Target, the ethyl tert-butyl ether degradation protein EthD from Mycolicibacterium: MTMMLVHYVGTTDDRFDRGYYVTHHLPMVERAWRPHGLRSAQAYFATDSGEADGVIAICLCHFEDRDAMMRALSAPETSAVMDDVARFTGITPVRTVMARAGETPTAT

Starting design, an 87-residue minibinder: DSVISFLRNSYRWAKQINQMEDPETRRDLQLALLILIGEIPGMSEEQKKLARQIIELFGDPDLVKEIKEEEPPDSQITKVLKELVKN

This is the structural model for those sequences.
């Protein structure tokens, strides 16, 4: 299983519509990428117990394997997923691939 | 100022991770945050190190099983920031 991280770095002044992300954007991601081997897309938000700048939102996207992830990123539906970002935030998302699950060396 | 906000953000992620019931989810999110801190533009290596230390310490229930009774989270962040100022 291959994990792709999608994260958003912001300040307290940056708009991030959490409701839209969960109720509209993630379902769009599921519809676009499930045919290409997406197994789950789970969102996590920074706790809003005070003012905080930094990572404000993370999506953990689990794919069957790296080939599935590459097919999804290249799929025709993916441009719509990317274009939808502007509807919930002005932050440019950053994608990072964790293709090394189980390959992360034990530092012993 | 912005360093304090970022360290506070990292602490809140760590606390959220610490409270998660599923150990697989905690591990994935902790590892994700340790990697993502390195991707943030405009942070110095010292700032990244401090944010990672916060995630590693407070995000691991085996290391912080008990919330420290005497001090709220902000006082622990203050200790970390005082160490940074010394450098």

The site was a largely hydrophobic face of the target's β-strands, bordered by loops. Binder helix 1 lay along the target's Tyr44 to Ser49 and Asp53 to Ile58 stretches, while helix 2 crossed target Met3, Leu5, His7, Tyr44 and Met98. All structures and binding effects described here were computed, not measured. Each variant made one substitution in the running best, initially the starting design, and was compared with it.

Substitution p.Ser5Tyr enlarged a helix 1 serine that rested against target Asp53. It was predicted to be severely damaging. No reliable binding mode emerged, possibly because the ring was too bulky to sit beside this target loop.

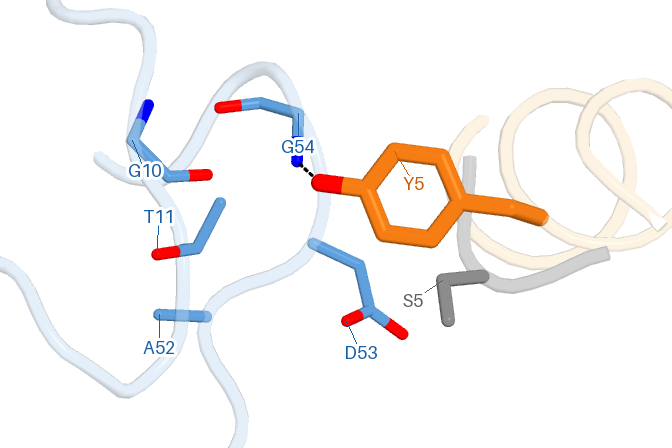
Substitution p.Ser5Tyr, with the old side chain gray, the new one orange, and target residues including Ala52, Asp53 and Gly54 blue. These views use one predicted model apiece and draw its polar contacts as dashes; the text goes by what most predictions agree on, which may be fewer bonds.

In p.Trp13Phe, phenylalanine replaced a helix 1 tryptophan that contacted target Tyr44, Phe45, Ala46, Val55 and Ile58 and hydrogen-bonded to the Val55 backbone. The variant was expected to reduce affinity sharply, and its placement on the target was uncertain. Phenylalanine is smaller and lacks the indole NH, so it probably could not anchor the helix.

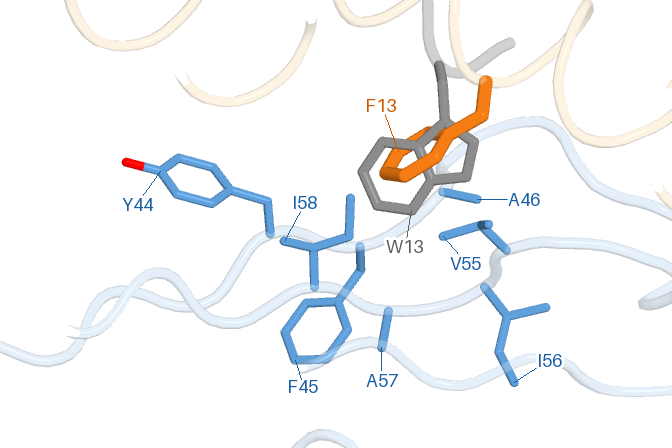
Substitution p.Trp13Phe among target Tyr44, Phe45, Val55 and Ile58.

Binder Glu71, in a loop, had no lasting contact with the target before p.Glu71Phe. This variant was predicted to bind far more tightly and became the running best. The new ring lay against target Thr96, plausibly extending the buried surface. Elsewhere, binder Phe6 gained target Val9 and Val55, binder Arg12 traded a hydrogen bond to target Ser49 for contact with Asp48, and binder Leu33 and Leu36 lost target Ile58.

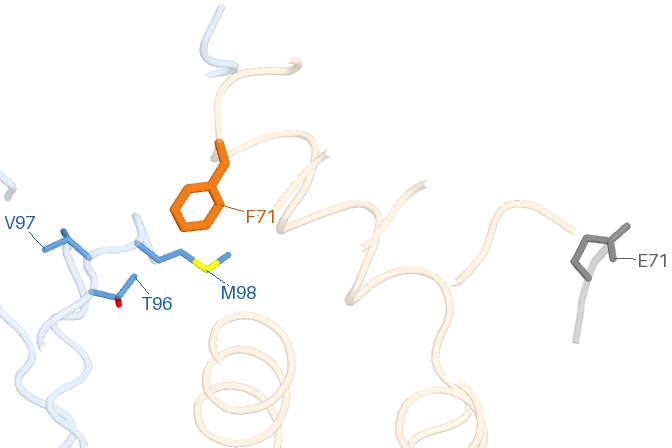
Substitution p.Glu71Phe near target Thr96, Val97 and Met98, with the earlier binder overlaid on the new pose.

Substitution p.Glu69Thr changed a helix 4 glutamate that made no consistent target contact. It was predicted to be tolerated, without benefit, and was not kept. Threonine also stayed clear of the target, which likely explains the indifference.

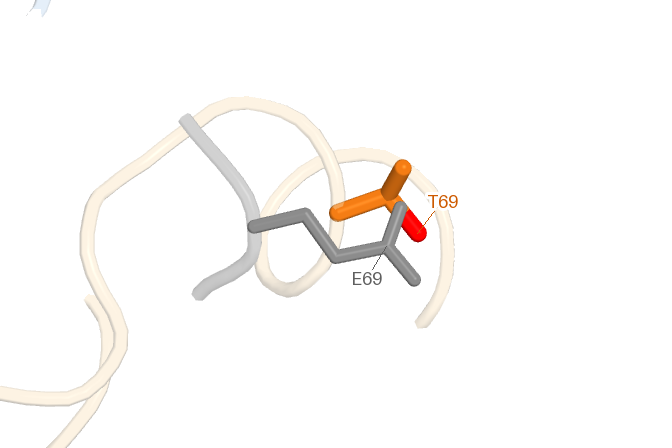
Substitution p.Glu69Thr, with no target residue near enough to draw.

With p.Trp13Ile, a branched aliphatic side chain replaced the indole that spanned target Tyr44 to Ala46, Val55 and Ile58. This was predicted to destabilize the complex greatly, and no dependable pose was found. Hydrophobicity alone apparently could not replace a broad ring and its backbone hydrogen bond.

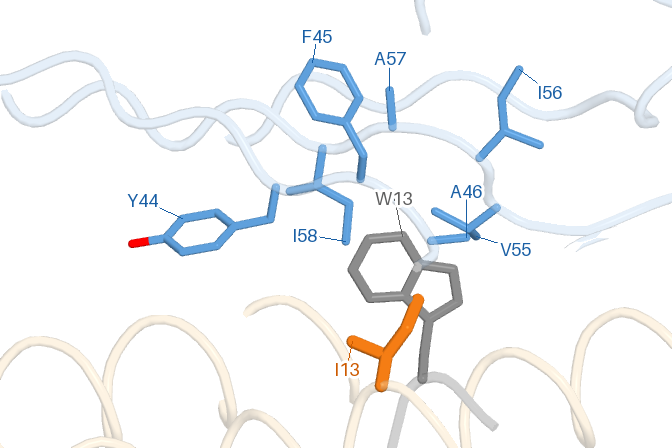
Substitution p.Trp13Ile beside target Tyr44, Ala46, Val55 and Ile58.

In the running best, Leu29 of helix 2 sat against target Tyr44 and Leu60. Variant p.Leu29Asp was predicted to bind far more weakly. The binder could not be placed with confidence, consistent with the cost of burying a short, charged side chain on a nonpolar patch.

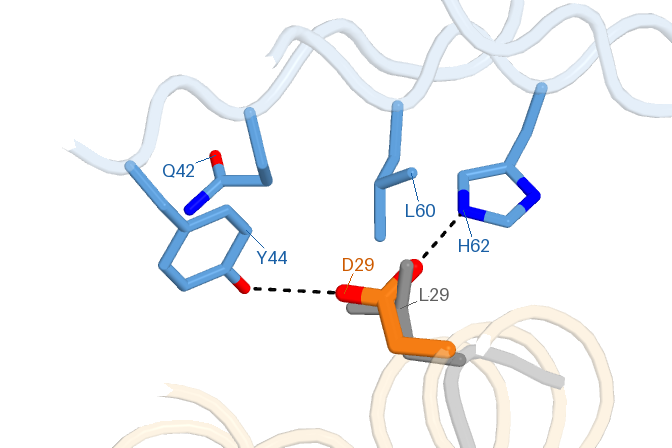
Substitution p.Leu29Asp near target Tyr44, Leu60 and His62, with the earlier binder overlaid on the new pose.

Substitution p.Ser5Thr added a methyl group to a serine that now only grazed target Asp53. Predicted affinity was essentially unchanged, and serine stayed. Threonine made fuller contact with that aspartate, and binder Ile35 reached target Leu5. The position seemed to have room for a small addition, though not for tyrosine.

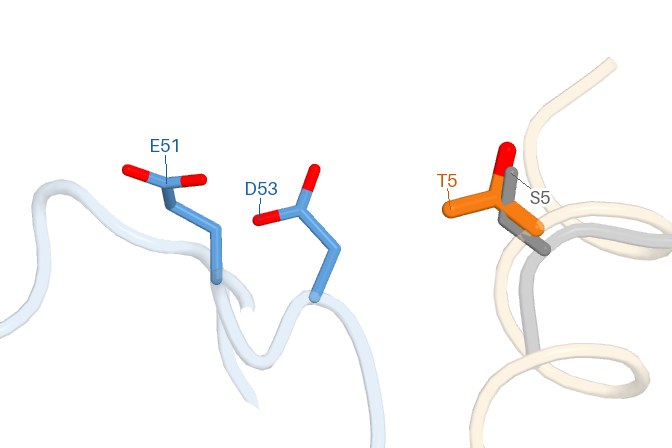
Substitution p.Ser5Thr beside target Glu51 and Asp53.

Variant p.Leu29Lys put a long, positive side chain where leucine had met target Tyr44 and Leu60. It was predicted to be highly damaging and gave no trustworthy pose. Together with the aspartate result, this suggested that the patch accepted neither charge.

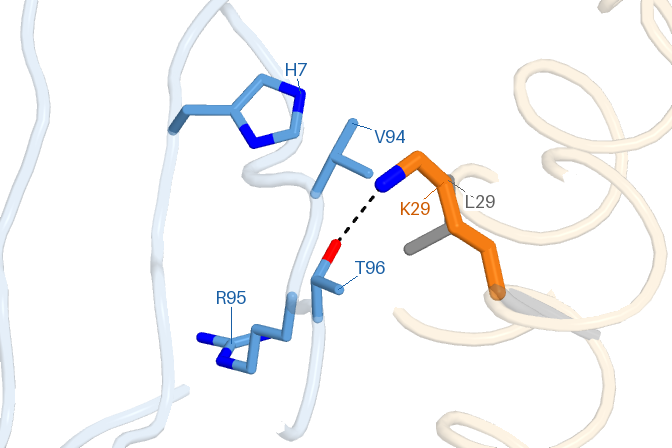
Substitution p.Leu29Lys with target His7, Val94, Arg95 and Thr96, the earlier binder overlaid on the new pose.

Substitution p.Asp28Lys reversed the charge of a helix 2 residue that touched target Met3, hydrogen-bonded to His62 and formed a salt bridge with Arg100. It was expected to reduce affinity greatly. The binding mode became uncertain, probably because lysine could not accept a hydrogen bond and would repel the arginine.

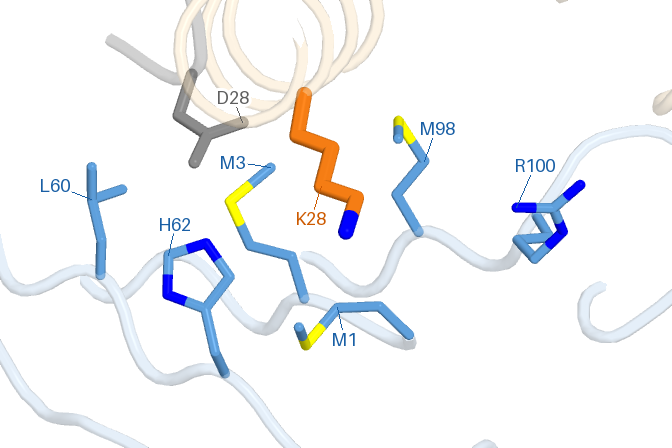
Substitution p.Asp28Lys among target Met3, His62 and Arg100.

In p.Trp13Tyr, a phenol replaced the indole that hydrogen-bonded to the target's Val55 backbone and contacted the surrounding residues. It was predicted to be tolerated, about level with the running best, which kept tryptophan. Tyrosine touched target Ala46, Val55 and Ile58 and bonded to the Tyr44 backbone instead. Binder Ser5 and Asn9 gained hydrogen bonds, while Arg12, Ile35 and Leu36 lost some packing. The contrast with phenylalanine suggested a need for an aromatic ring bearing a hydrogen-bond donor.

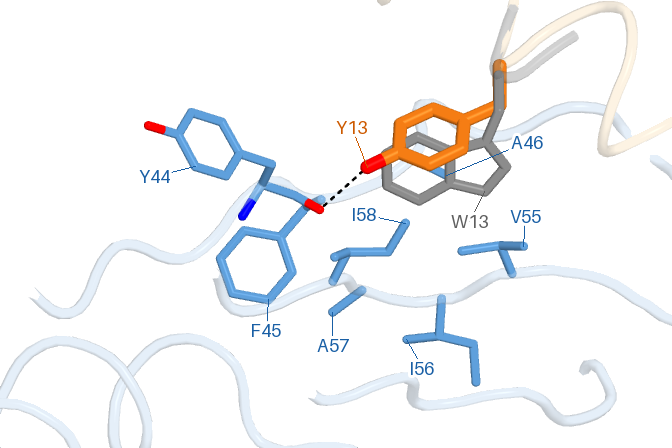
Substitution p.Trp13Tyr among target Tyr44, Ala46, Val55 and Ile58.

Substitution p.Leu29Gly removed the side chain lying against target Tyr44 and Leu60. It was predicted to destabilize the complex severely. Glycine scarcely reached Leu60, and the binder shifted, its Asn9 bonding to the backbone of target Thr47 instead of Val55. Leucine's bulk probably helped seat the binder, and glycine may also have loosened the helix.

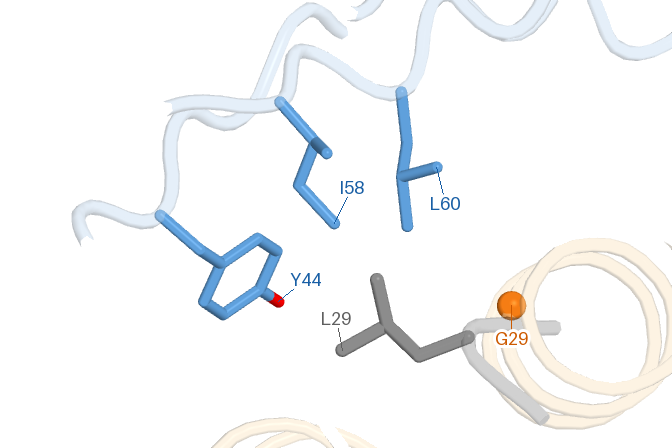
Substitution p.Leu29Gly opposite target Tyr44, Ile58 and Leu60.

Variant p.Trp13Glu introduced an acid where tryptophan lay among target Tyr44, Phe45, Ala46, Val55 and Ile58. It was predicted to bind much more weakly, with no well-defined pose. A carboxylate presumably supplied neither the nonpolar surface nor the donor suited to this spot.

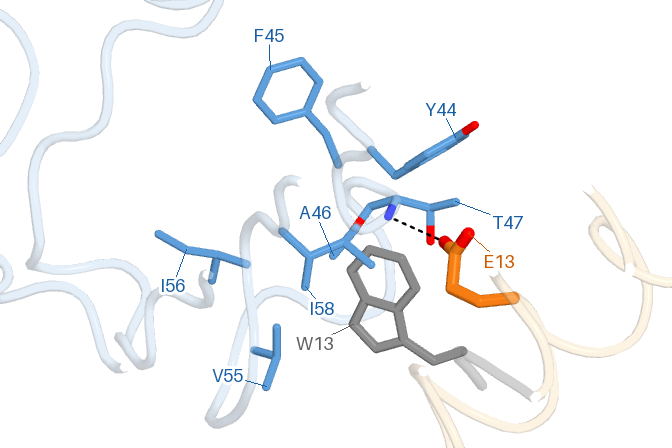
Substitution p.Trp13Glu near target Tyr44, Phe45, Thr47 and Val55.

Substitution p.Leu29Ile exchanged the leucine on target Tyr44 and Leu60 for its isomer. It was predicted to be strongly damaging. Isoleucine kept both partners, and only the contact between binder Arg12 and target Asp48 disappeared, so the contacts did not explain the size of the effect. The β-branched shape may have fitted less well.

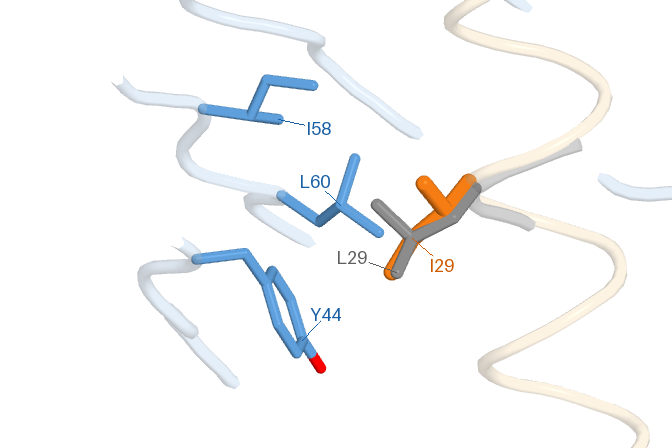
Substitution p.Leu29Ile beside target Tyr44, Ile58 and Leu60.

In helix 4, p.Glu70Ala shortened a glutamate that contacted target Met98 and Ala99 and hydrogen-bonded to the latter's backbone. It was expected to enhance affinity and joined Phe71 in the running best. Alanine retained only the Met98 contact, but binder Phe71 now also reached that methionine, and binder Ile35 met target Leu5. Closer nonpolar packing may have outweighed the lost hydrogen bond.

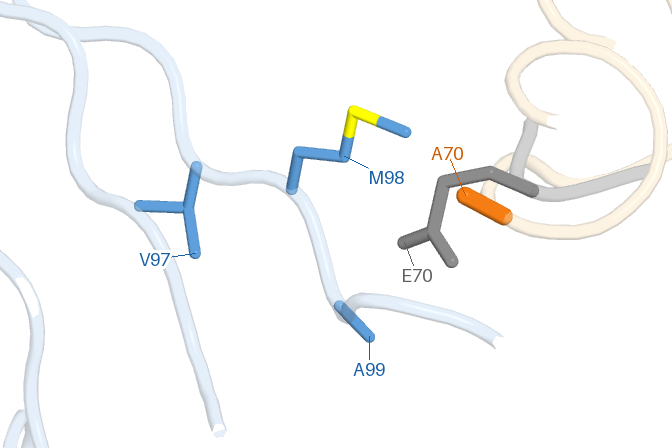
Substitution p.Glu70Ala beside target Val97, Met98 and Ala99.

Substitution p.Glu39Gln neutralized a helix 2 residue hydrogen-bonded to target Thr96. It was predicted to be tolerated, with no clear gain, and was not carried forward. Glutamine kept the bond, suggesting that the charge was dispensable, while binder Gln16 lost contact with target Ala46.

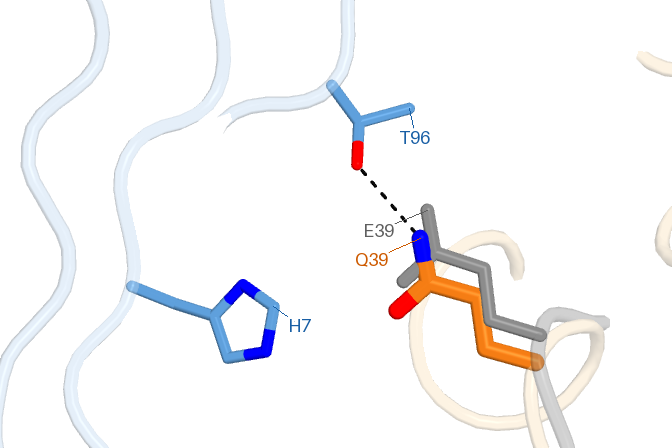
Substitution p.Glu39Gln near target His7 and Thr96.

Binder Asn9, in helix 1, lay on target Gly54 and hydrogen-bonded to the Val55 backbone. Variant p.Asn9Leu was predicted to bind far more weakly. Leucine touched target Ser49 and Gly54, and binder Gln16 again lost target Ala46. The likely cost was the backbone hydrogen bond, which a hydrocarbon side chain cannot make.

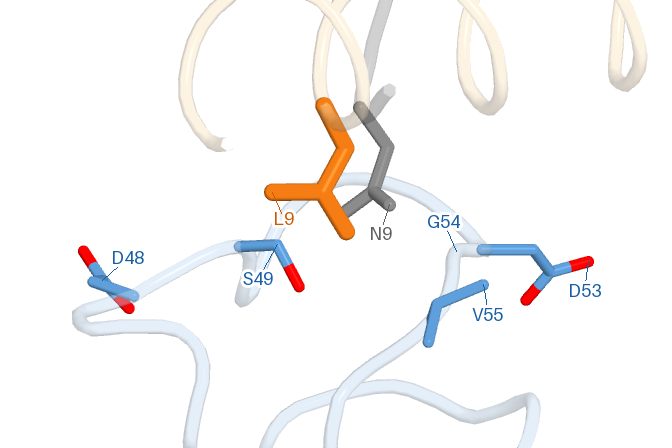
Substitution p.Asn9Leu among target Ser49, Gly54 and Val55.

Substitution p.Gln16Asn took one methylene from a helix 1 glutamine that contacted target Ala46 and Thr47, bonding to the Phe45 and Thr47 backbones and the Thr47 side chain. It was expected to reduce affinity sharply. Asparagine only brushed Thr47, and binder Trp13 lost its hydrogen bond to target Val55. The amide apparently needed glutamine's reach.

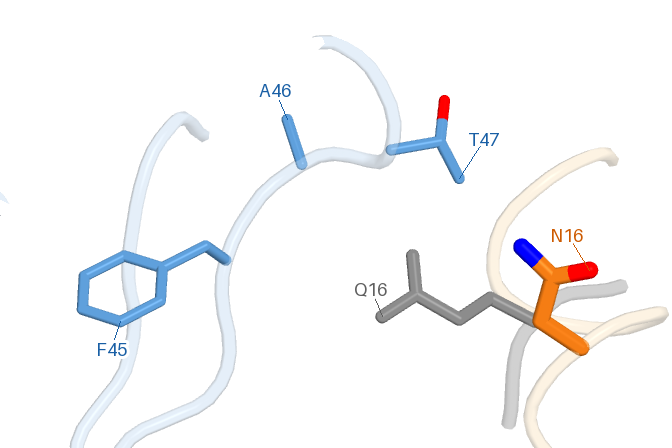
Substitution p.Gln16Asn beside target Phe45, Ala46 and Thr47.

In p.Leu36Ile, isoleucine replaced a helix 2 leucine resting on target Leu5 and His7. The substitution was predicted to be advantageous and was kept. Isoleucine held both contacts and added target Val55, so its branching probably matched this part of the sheet better.

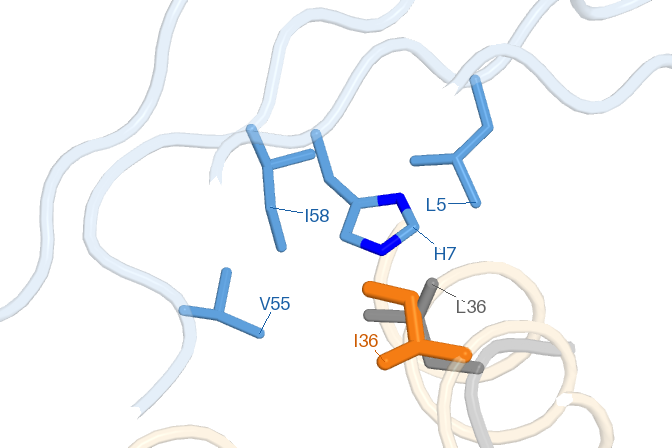
Substitution p.Leu36Ile among target Leu5, His7, Val55 and Ile58.

The overall best design combined p.Leu36Ile, p.Glu70Ala and p.Glu71Phe. It had a confidently modelled interface and was predicted to bind far more tightly than the starting design.

Final sequence: DSVISFLRNSYRWAKQINQMEDPETRRDLQLALLIIIGEIPGMSEEQKKLARQIIELFGDPDLVKEIKEAFPPDSQITKVLKELVKN

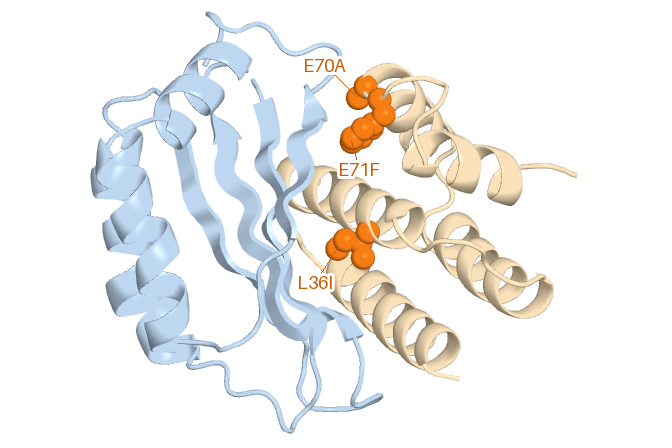
The whole final complex, with the target pale blue, the binder pale orange, and the substituted Ile36, Ala70 and Phe71 side chains as orange spheres.

On helix 1, the predictions favored side chains that hydrogen-bonded to the target backbone: Asn9, Gln16 and an aromatic donor, tryptophan or tyrosine, at position 13. On helix 2, they favored acidic Asp28 facing target His62 and Arg100, Leu29 on target Tyr44 and Leu60, and Ile36 on target Leu5, His7 and Val55. Near target Thr96 and Met98, a small Ala70 and an aromatic Phe71 were preferred to glutamates.

The predictions argued against a bulky ring at binder position 5, a nonpolar replacement at 9, loss of the ring or donor at 13, a shorter amide at 16 and a positive charge at 28. At position 29 they disfavored charge, glycine and even isoleucine, the same exchange that helped at 36, so side-chain shape had to be judged site by site.